Mutating a nanobody against a barstar family protein

The target is a barstar family protein from Quatrionicoccus australiensis.

Target sequence: MPQHAPKKSLASGLFHFLPVDRPGIEKIARQHGSRLLAVDLGHAGSRELVLHTLGQALAFPDWYGANFDALHDCLADEEWRGKCGSIVLISGLTTLRKTDPDAYTTLLEVLSSAAHIADAKHPLWLLLDAPAPGASPLPVA

Starting nanobody: EVQLVESGGGLVQAGESLRLSCAASGSISGFFATGWYRQPPGKQREGVAAIYRNGETSYAESVKGRFAISKANAKNTVYLQMNSLRPEDTAVYYCKVRNRYSLYWGQGTQVTVSS

Co-folded model of the target and the binder:
Amino acid sequence: MPQHAPKKSLASGLFHFLPVDRPGIEKIARQHGSRLLAVDLGHAGSRELVLHTLGQALAFPDWYGANFDALHDCLADEEWRGKCGSIVLISGLTTLRKTDPDAYTTLLEVLSSAAHIADAKHPLWLLLDAPAPGASPLPVA
Amino acid sequence: EVQLVESGGGLVQAGESLRLSCAASGSISGFFATGWYRQPPGKQREGVAAIYRNGETSYAESVKGRFAISKANAKNTVYLQMNSLRPEDTAVYYCKVRNRYSLYWGQGTQVTVSS
């Protein structure tokens, strides 16, 4: 793709990325003014710990109720996503998949649904460091 | 499309109570989350209270113990009981509902608390 392609080529969504993609993701965040957040879930083996870790790492407001519907609410909140949207790098989901596969499935459904709700003015890019159901390959190399 | 109609706002003195109502119109068959948000004059909109499918509630720290959210499932109506109101609670209050793929906002109702 030419470097002059429109900046709207990455729609909101749930994707997976490779380590080689990380510098490009950081560059895109700077160019668009998007907030770039990272969360490591490698130590989170339960739904309760995943929800708590996400709330802290993503700086959710004090009204966050730490359940999957509340997680969806906060990600769907355009005020939280910010003026130019948010990019969230999520790592370490293998732990949850192994120890609580039902919570893993529910988490992926919530992430996908929240990204679907995100509008073009406040986009949400949820990027997993590994393939997962519902997470397409990141379309930029 | 779901339309949300808030009611119950107004001008009150500090220490008084108000009860806000949010009635959903249309054919929405269920809510994953319902809640109240407010926008104080000149400030960013902020969450106040939420109630979820499992009946759990959550509150902003600034309103905890003074406000109570509740839901009348048969009427697709959510309420916000606001007690011990303070001037800092002055804002436009918005109802929000969300299902899996859609999010709807009401038009807002003004609450003004004078000292």

All structures and binding outcomes here are computed predictions, and none has been measured.

The first mutant combines Tyr52 to Met in the nanobody's CDR2 with Arg98 to Lys in CDR3. Tyr52 rests on the target's Asp69 and Ala70, while Arg98 forms a salt bridge with Asp73, hydrogen-bonds to His72 and the Asp69 backbone, and lies against Ile117. When both mutations enter the starting design, predicted binding is greatly weakened. The mutant cannot be placed reliably on the target. Losing either the ring or the guanidinium group could be responsible, and neither mutation is kept.

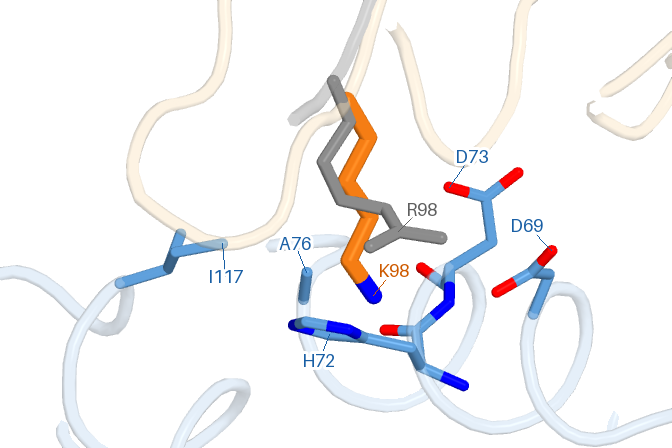
Arg98 to Lys, overlaid on the earlier pose, with the old side chain gray, the new one orange and target residues Asp69, His72, Asp73, Ala76 and Ile117 blue. These views use one predicted model apiece and draw its polar contacts as dashes; the discussion ignores those that don't recur across predictions.

The next mutant carries only Tyr52 to Arg, replacing the ring over the target's Asp69 and Ala70. This makes for a far worse predicted binder, and it is dropped. No dependable complex emerges, but a positive charge, even near acidic residues, seems a poor substitute for a flat packing surface.

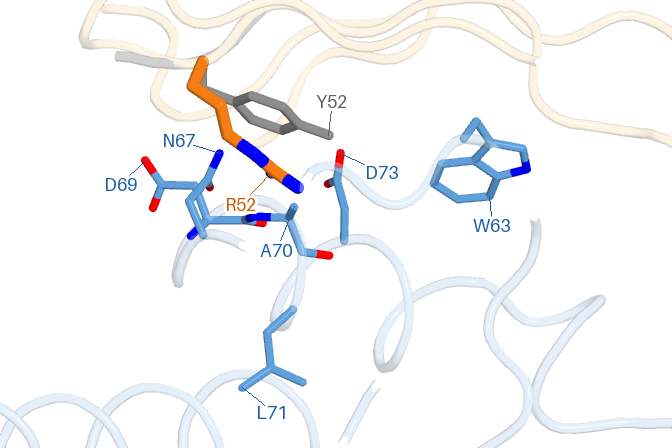
Tyr52 to Arg, overlaid on the earlier pose, near target Trp63, Asn67, Asp69, Ala70 and Asp73.

Asn99 to Asp alters a CDR3 residue that only grazes the target's His72 and Ile117. Introduced into this binder, it is a setback for predicted binding, so the starting design remains the current lead. The binding geometry is uncertain, though an added carboxylate may be unwelcome near so acidic a surface.

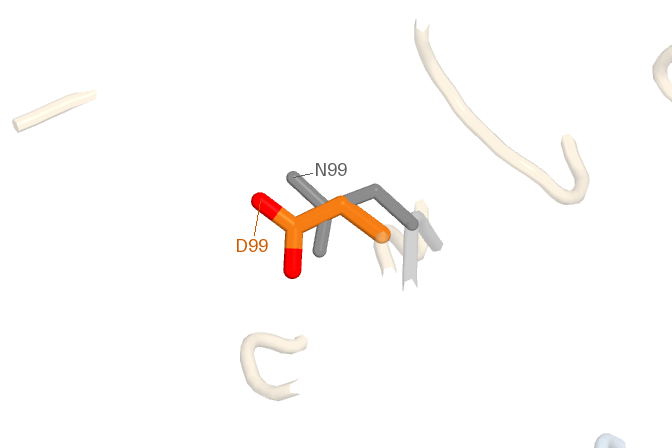
Asn99 to Asp, with no target residue near enough to be drawn.

Tyr101 to Ile replaces a CDR3 ring that leans on the target's His116. When it is introduced, predicted binding improves greatly, and this mutant becomes the current lead. Ile101 has no consistent target contact here, but Phe32 in CDR1 now settles against the target's Asp69, His72 and Asp73. Meanwhile, binder Gln44 leaves target Glu79, Arg45 loses its salt bridge to Glu78, and Arg98 releases the Asp69 backbone. The smaller side chain may let the loops seat differently, although these exchanges do not clearly explain so large a gain.

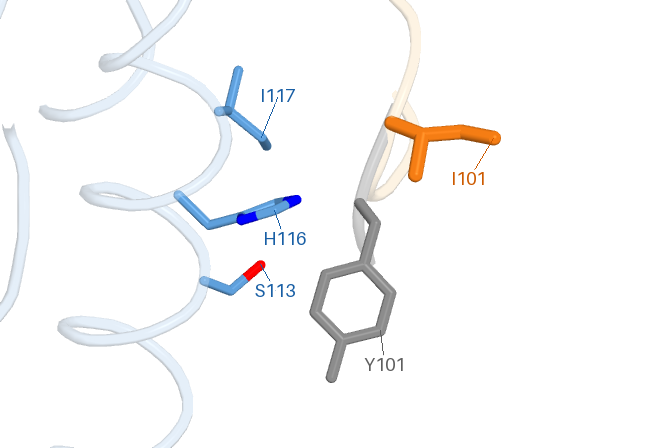
Tyr101 to Ile, with target Ser113, His116 and Ile117.

Tyr52 to Val and Tyr59 to Trp come together in CDR2. In the current lead, Tyr52 covers the target's Asn67, Asp69 and Ala70, and Tyr59 just brushes Asp62 and Trp63. The pair makes for a much poorer binder in the predictions and is discarded. There is no trustworthy structure to inspect. Valine may be too short or tryptophan too bulky, but their effects cannot be separated.

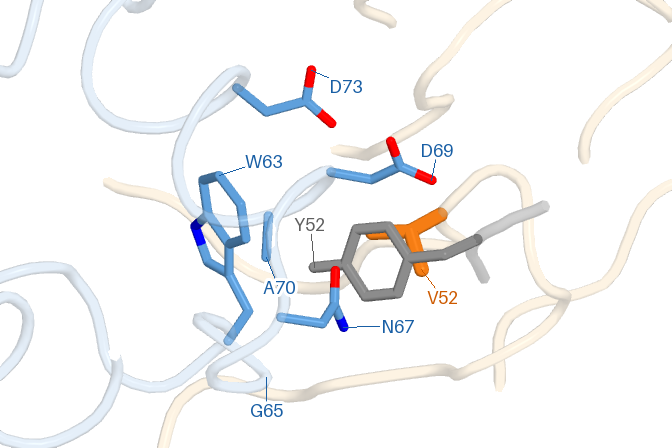
Tyr52 to Val, with target residues including Asn67, Asp69 and Ala70.

Another mutant pairs Phe32 to Leu with Arg98 to Pro. Phe32 lies on the target's Asp69, His72 and Asp73, while Arg98 now pairs with Asp73 and hydrogen-bonds to the Ala76 backbone. Together they are a severe setback for predicted binding, and neither is retained. How this mutant would dock is unclear. Proline removes a charge and constrains the CDR3 backbone, which is a plausible cause, but losing the phenyl ring may contribute.

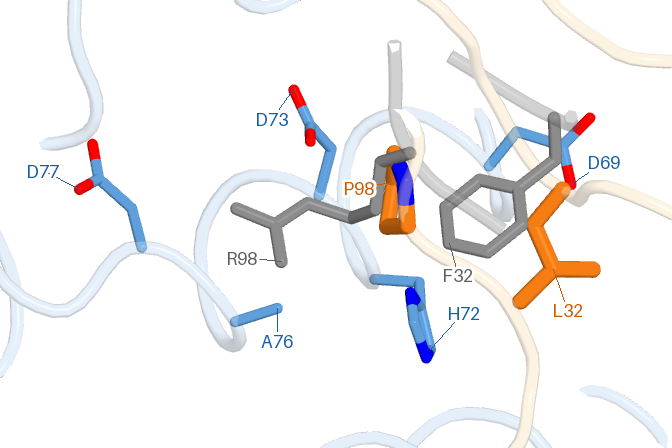
Phe32 to Leu and Arg98 to Pro, with target Asp69, His72, Asp73, Ala76 and Asp77.

Ala33 to Gly removes a CDR1 methyl group that touches the target's Asp73. When it enters the current lead, computed binding is much weaker, so alanine stays. Gly33 hardly reaches Asp73, and neighbouring Phe32 loses its packing. Binder Arg45 gains contacts with target Asp77 and Glu79, and Arg98 regains the Asp69 backbone. Glycine probably leaves a gap beside Asp73 and may loosen the loop.

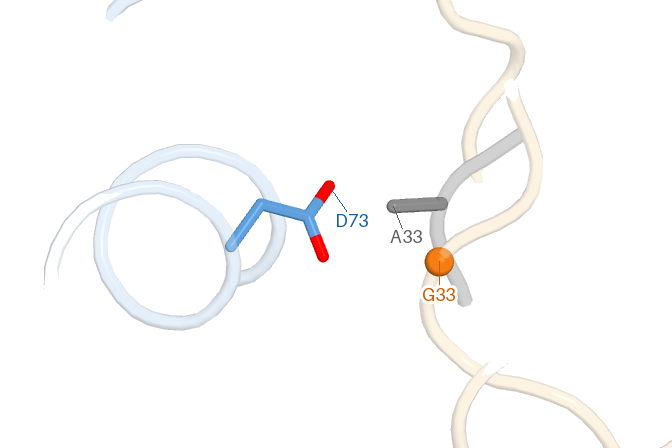
Ala33 to Gly, with target Asp73.

Lys96 to Asn changes a CDR3 residue that forms a salt bridge with the same target aspartate. It makes for a far worse predicted binder and is set aside. The modelled complex is unreliable, but a shorter, neutral side chain cannot preserve that ion pair, which likely accounts for the loss.

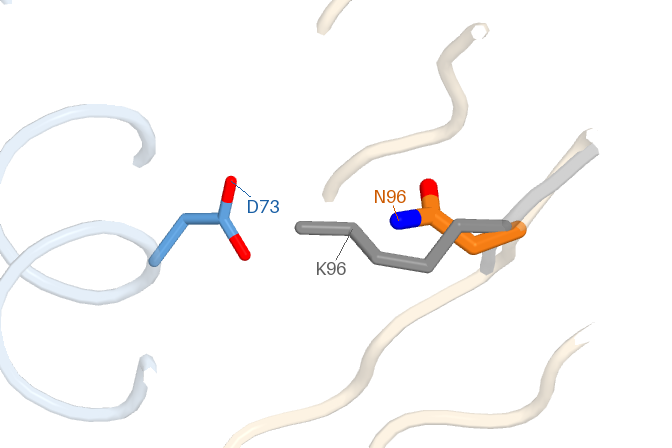
Lys96 to Asn, overlaid on the earlier pose, with target Asp73.

Glu56 to Leu replaces a CDR2 side chain that hydrogen-bonds to the target's Asn67. In this binder it is a major setback for expected binding, and glutamate is kept. No convincing arrangement is found. Leucine's side chain cannot accept a hydrogen bond, so it presumably suits this polar spot poorly.

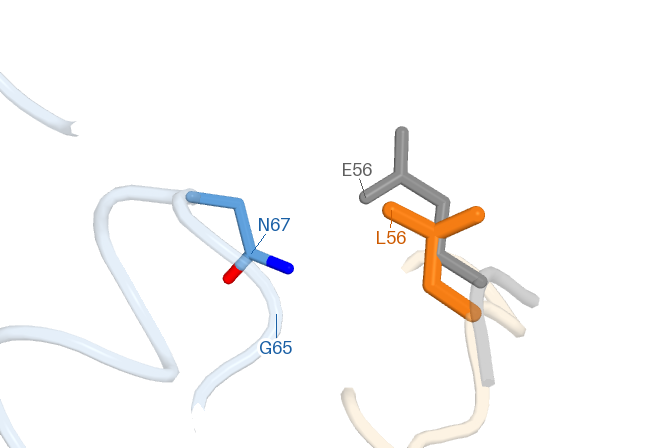
Glu56 to Leu, with target Gly65 and Asn67.

Tyr52 to His changes the ring lying across the target's Asn67, Asp69 and Ala70. When it is introduced, predicted binding falls sharply, and the current lead stands. The new contacts cannot be read with confidence. Aromatic character alone appears insufficient, perhaps because the smaller, more polar imidazole cannot cover the same patch.

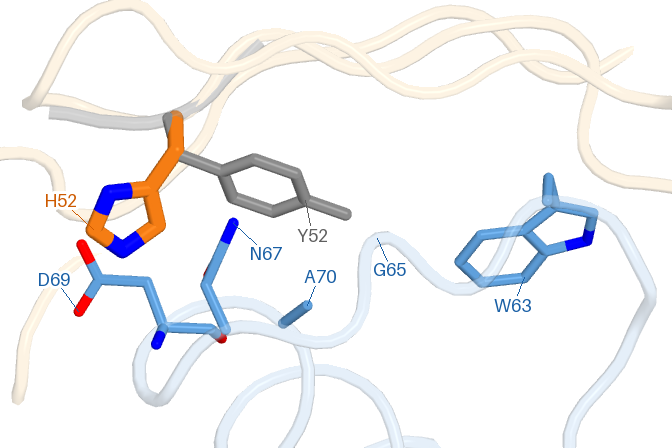
Tyr52 to His, overlaid on the earlier pose, near target Asn67, Asp69 and Ala70.

Thr34 to Met in CDR1 arrives with Tyr59 to Ser in CDR2. Thr34 has no persistent contact with the target, and Tyr59 only skims its Asp62 and Trp63. The pair makes for a better predicted binder, and both mutations join the current lead. Met34 and Ser59 engage the target no more than their predecessors, but Arg100 in CDR3 gains a hydrogen bond to target Ser113. An indirect effect on loop positioning is possible, and neither mutation can be credited alone.

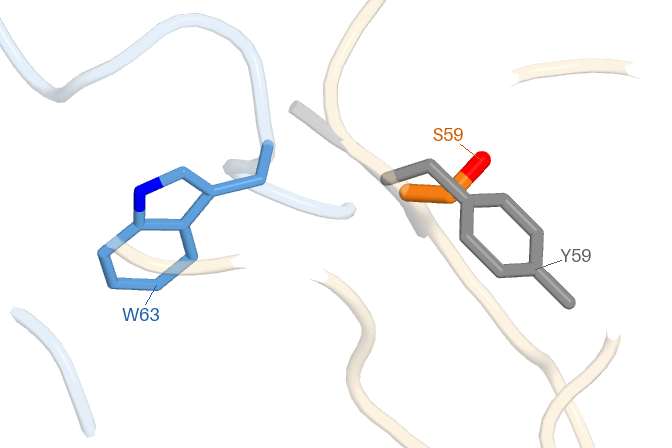
Tyr59 to Ser, with target Trp63.

Arg98 to Thr shortens the CDR3 side chain that pairs with the target's Asp73 and reaches the Ala76 backbone. Introduced here, it is a large setback for predicted binding and is not carried forward. Thr98 hydrogen-bonds to Asp73, but the salt bridge and the Ala76 contact are gone. Binder Phe32 also leaves Asp73, and Arg100 now bonds to target Ser113 through its own backbone. A hydrogen bond apparently cannot replace arginine's charge and reach.

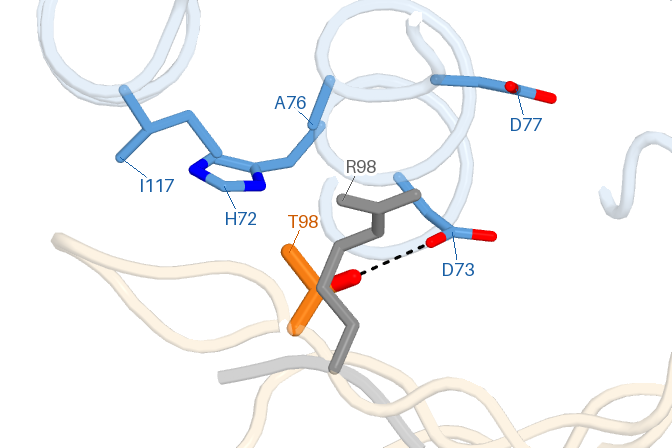
Arg98 to Thr, with target His72, Asp73, Ala76, Asp77 and Ile117.

Ser58 to Gln lengthens a CDR2 residue that hydrogen-bonds to the backbone of the target's Trp63. When it is added to the current lead, modelled binding is greatly weakened, so serine remains. The mutant's placement is unresolved. A bond from serine to the main chain implies a close approach, which may leave no room for glutamine.

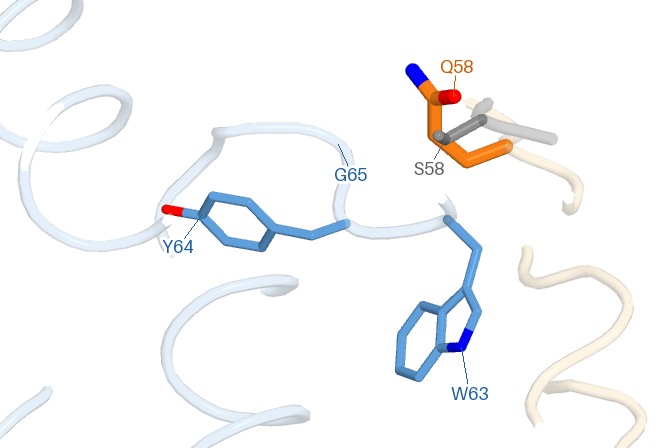
Ser58 to Gln, with target Trp63, Tyr64 and Gly65.

Tyr52 to Thr puts a short, hydroxyl-bearing side chain in place of the ring on the target's Asn67, Asp69 and Ala70. It makes for a much worse predicted binder and is rejected. No clear binding mode emerges. As with the other replacements here, the likeliest explanation is the loss of tyrosine's broad packing face.

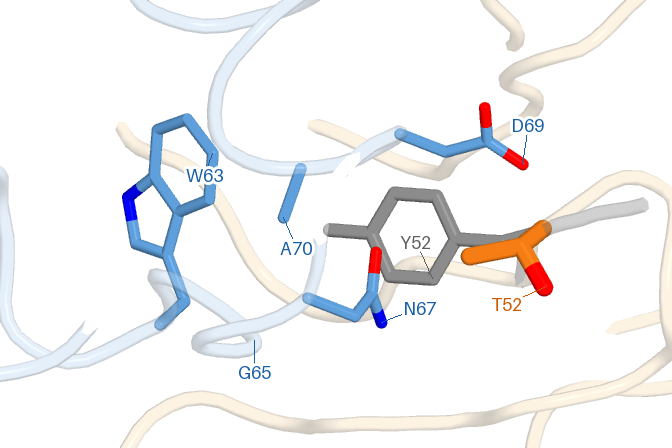
Tyr52 to Thr, overlaid on the earlier pose, near target Asn67, Asp69 and Ala70.

Ala33 to Ser adds a hydroxyl to the CDR1 methyl group resting against the target's Asp73. Introduced into this binder, it is an improvement for predicted binding and is kept. Ser33 hydrogen-bonds to Asp73, and framework Arg45 gains salt bridges to target Asp77 and Glu78 along with packing against Glu79. A small donor probably suits the carboxylate better than a methyl does. Phe32 loses its packing here just as it does with Gly33, so that loss alone is unlikely to explain the glycine result.

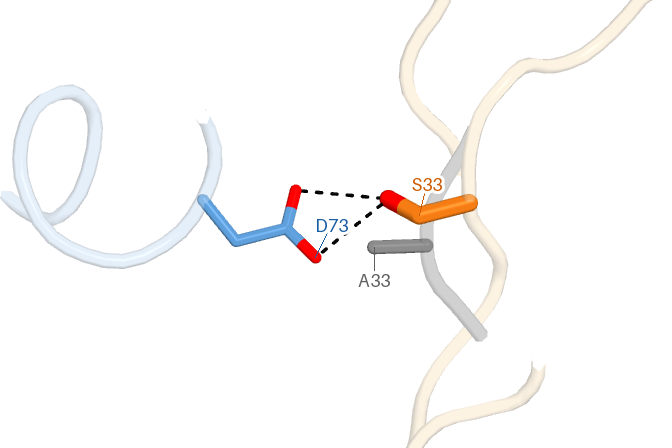
Ala33 to Ser, with target Asp73.

This last mutant is the best design overall, carrying Ala33 to Ser, Thr34 to Met, Tyr59 to Ser and Tyr101 to Ile. It is predicted to bind far better than the starting nanobody, and its interface is modelled with confidence.

Final sequence: EVQLVESGGGLVQAGESLRLSCAASGSISGFFSMGWYRQPPGKQREGVAAIYRNGETSSAESVKGRFAISKANAKNTVYLQMNSLRPEDTAVYYCKVRNRISLYWGQGTQVTVSS

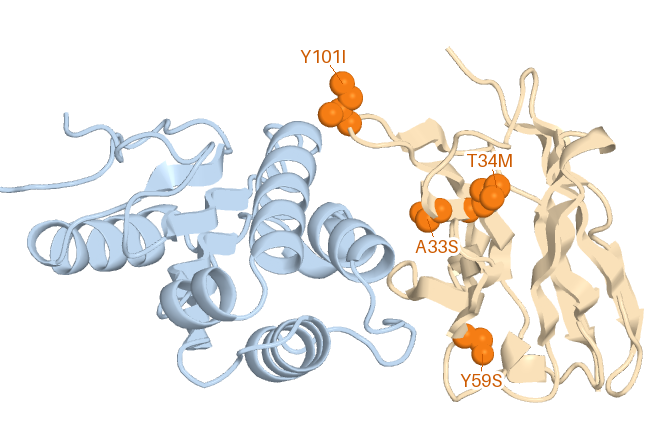
The whole final complex, with the target pale blue, the binder pale orange and the side chains that differ from the start as orange spheres.

The predictions favor a binder that meets this target's acidic helical surface with positive charges and well-placed hydrogen-bond donors. Target Asp73 is central, taking salt bridges from Lys96 and Arg98 and a hydrogen bond from Ser33. Binder positions 96 and 98 do best with their long, basic side chains, and position 33 prefers serine to alanine, and alanine to glycine. On either side, binder Arg53 pairs with target Asp69, Arg45 pairs with Asp77 and Glu78, and Tyr37 lies against Trp63, though no mutant tests these positions.

In CDR2, the predictions favor tyrosine at 52 over the target's Asn67, Asp69 and Ala70, and a small hydroxyl at 58 for the Trp63 backbone. They also prefer glutamate to leucine at 56, although its bond to Asn67 is not among the final contacts. In CDR3, isoleucine is favored over tyrosine at 101, and in the final model it rests on target His116, with Leu103 against Ile117. Met34 and Ser59 are supported only as a pair. The changes to avoid, on these predictions, are replacing Tyr52, removing the positive charges around target Asp73, lengthening Ser58, putting leucine at 56 or glycine at 33, and adding a negative charge at binder position 99.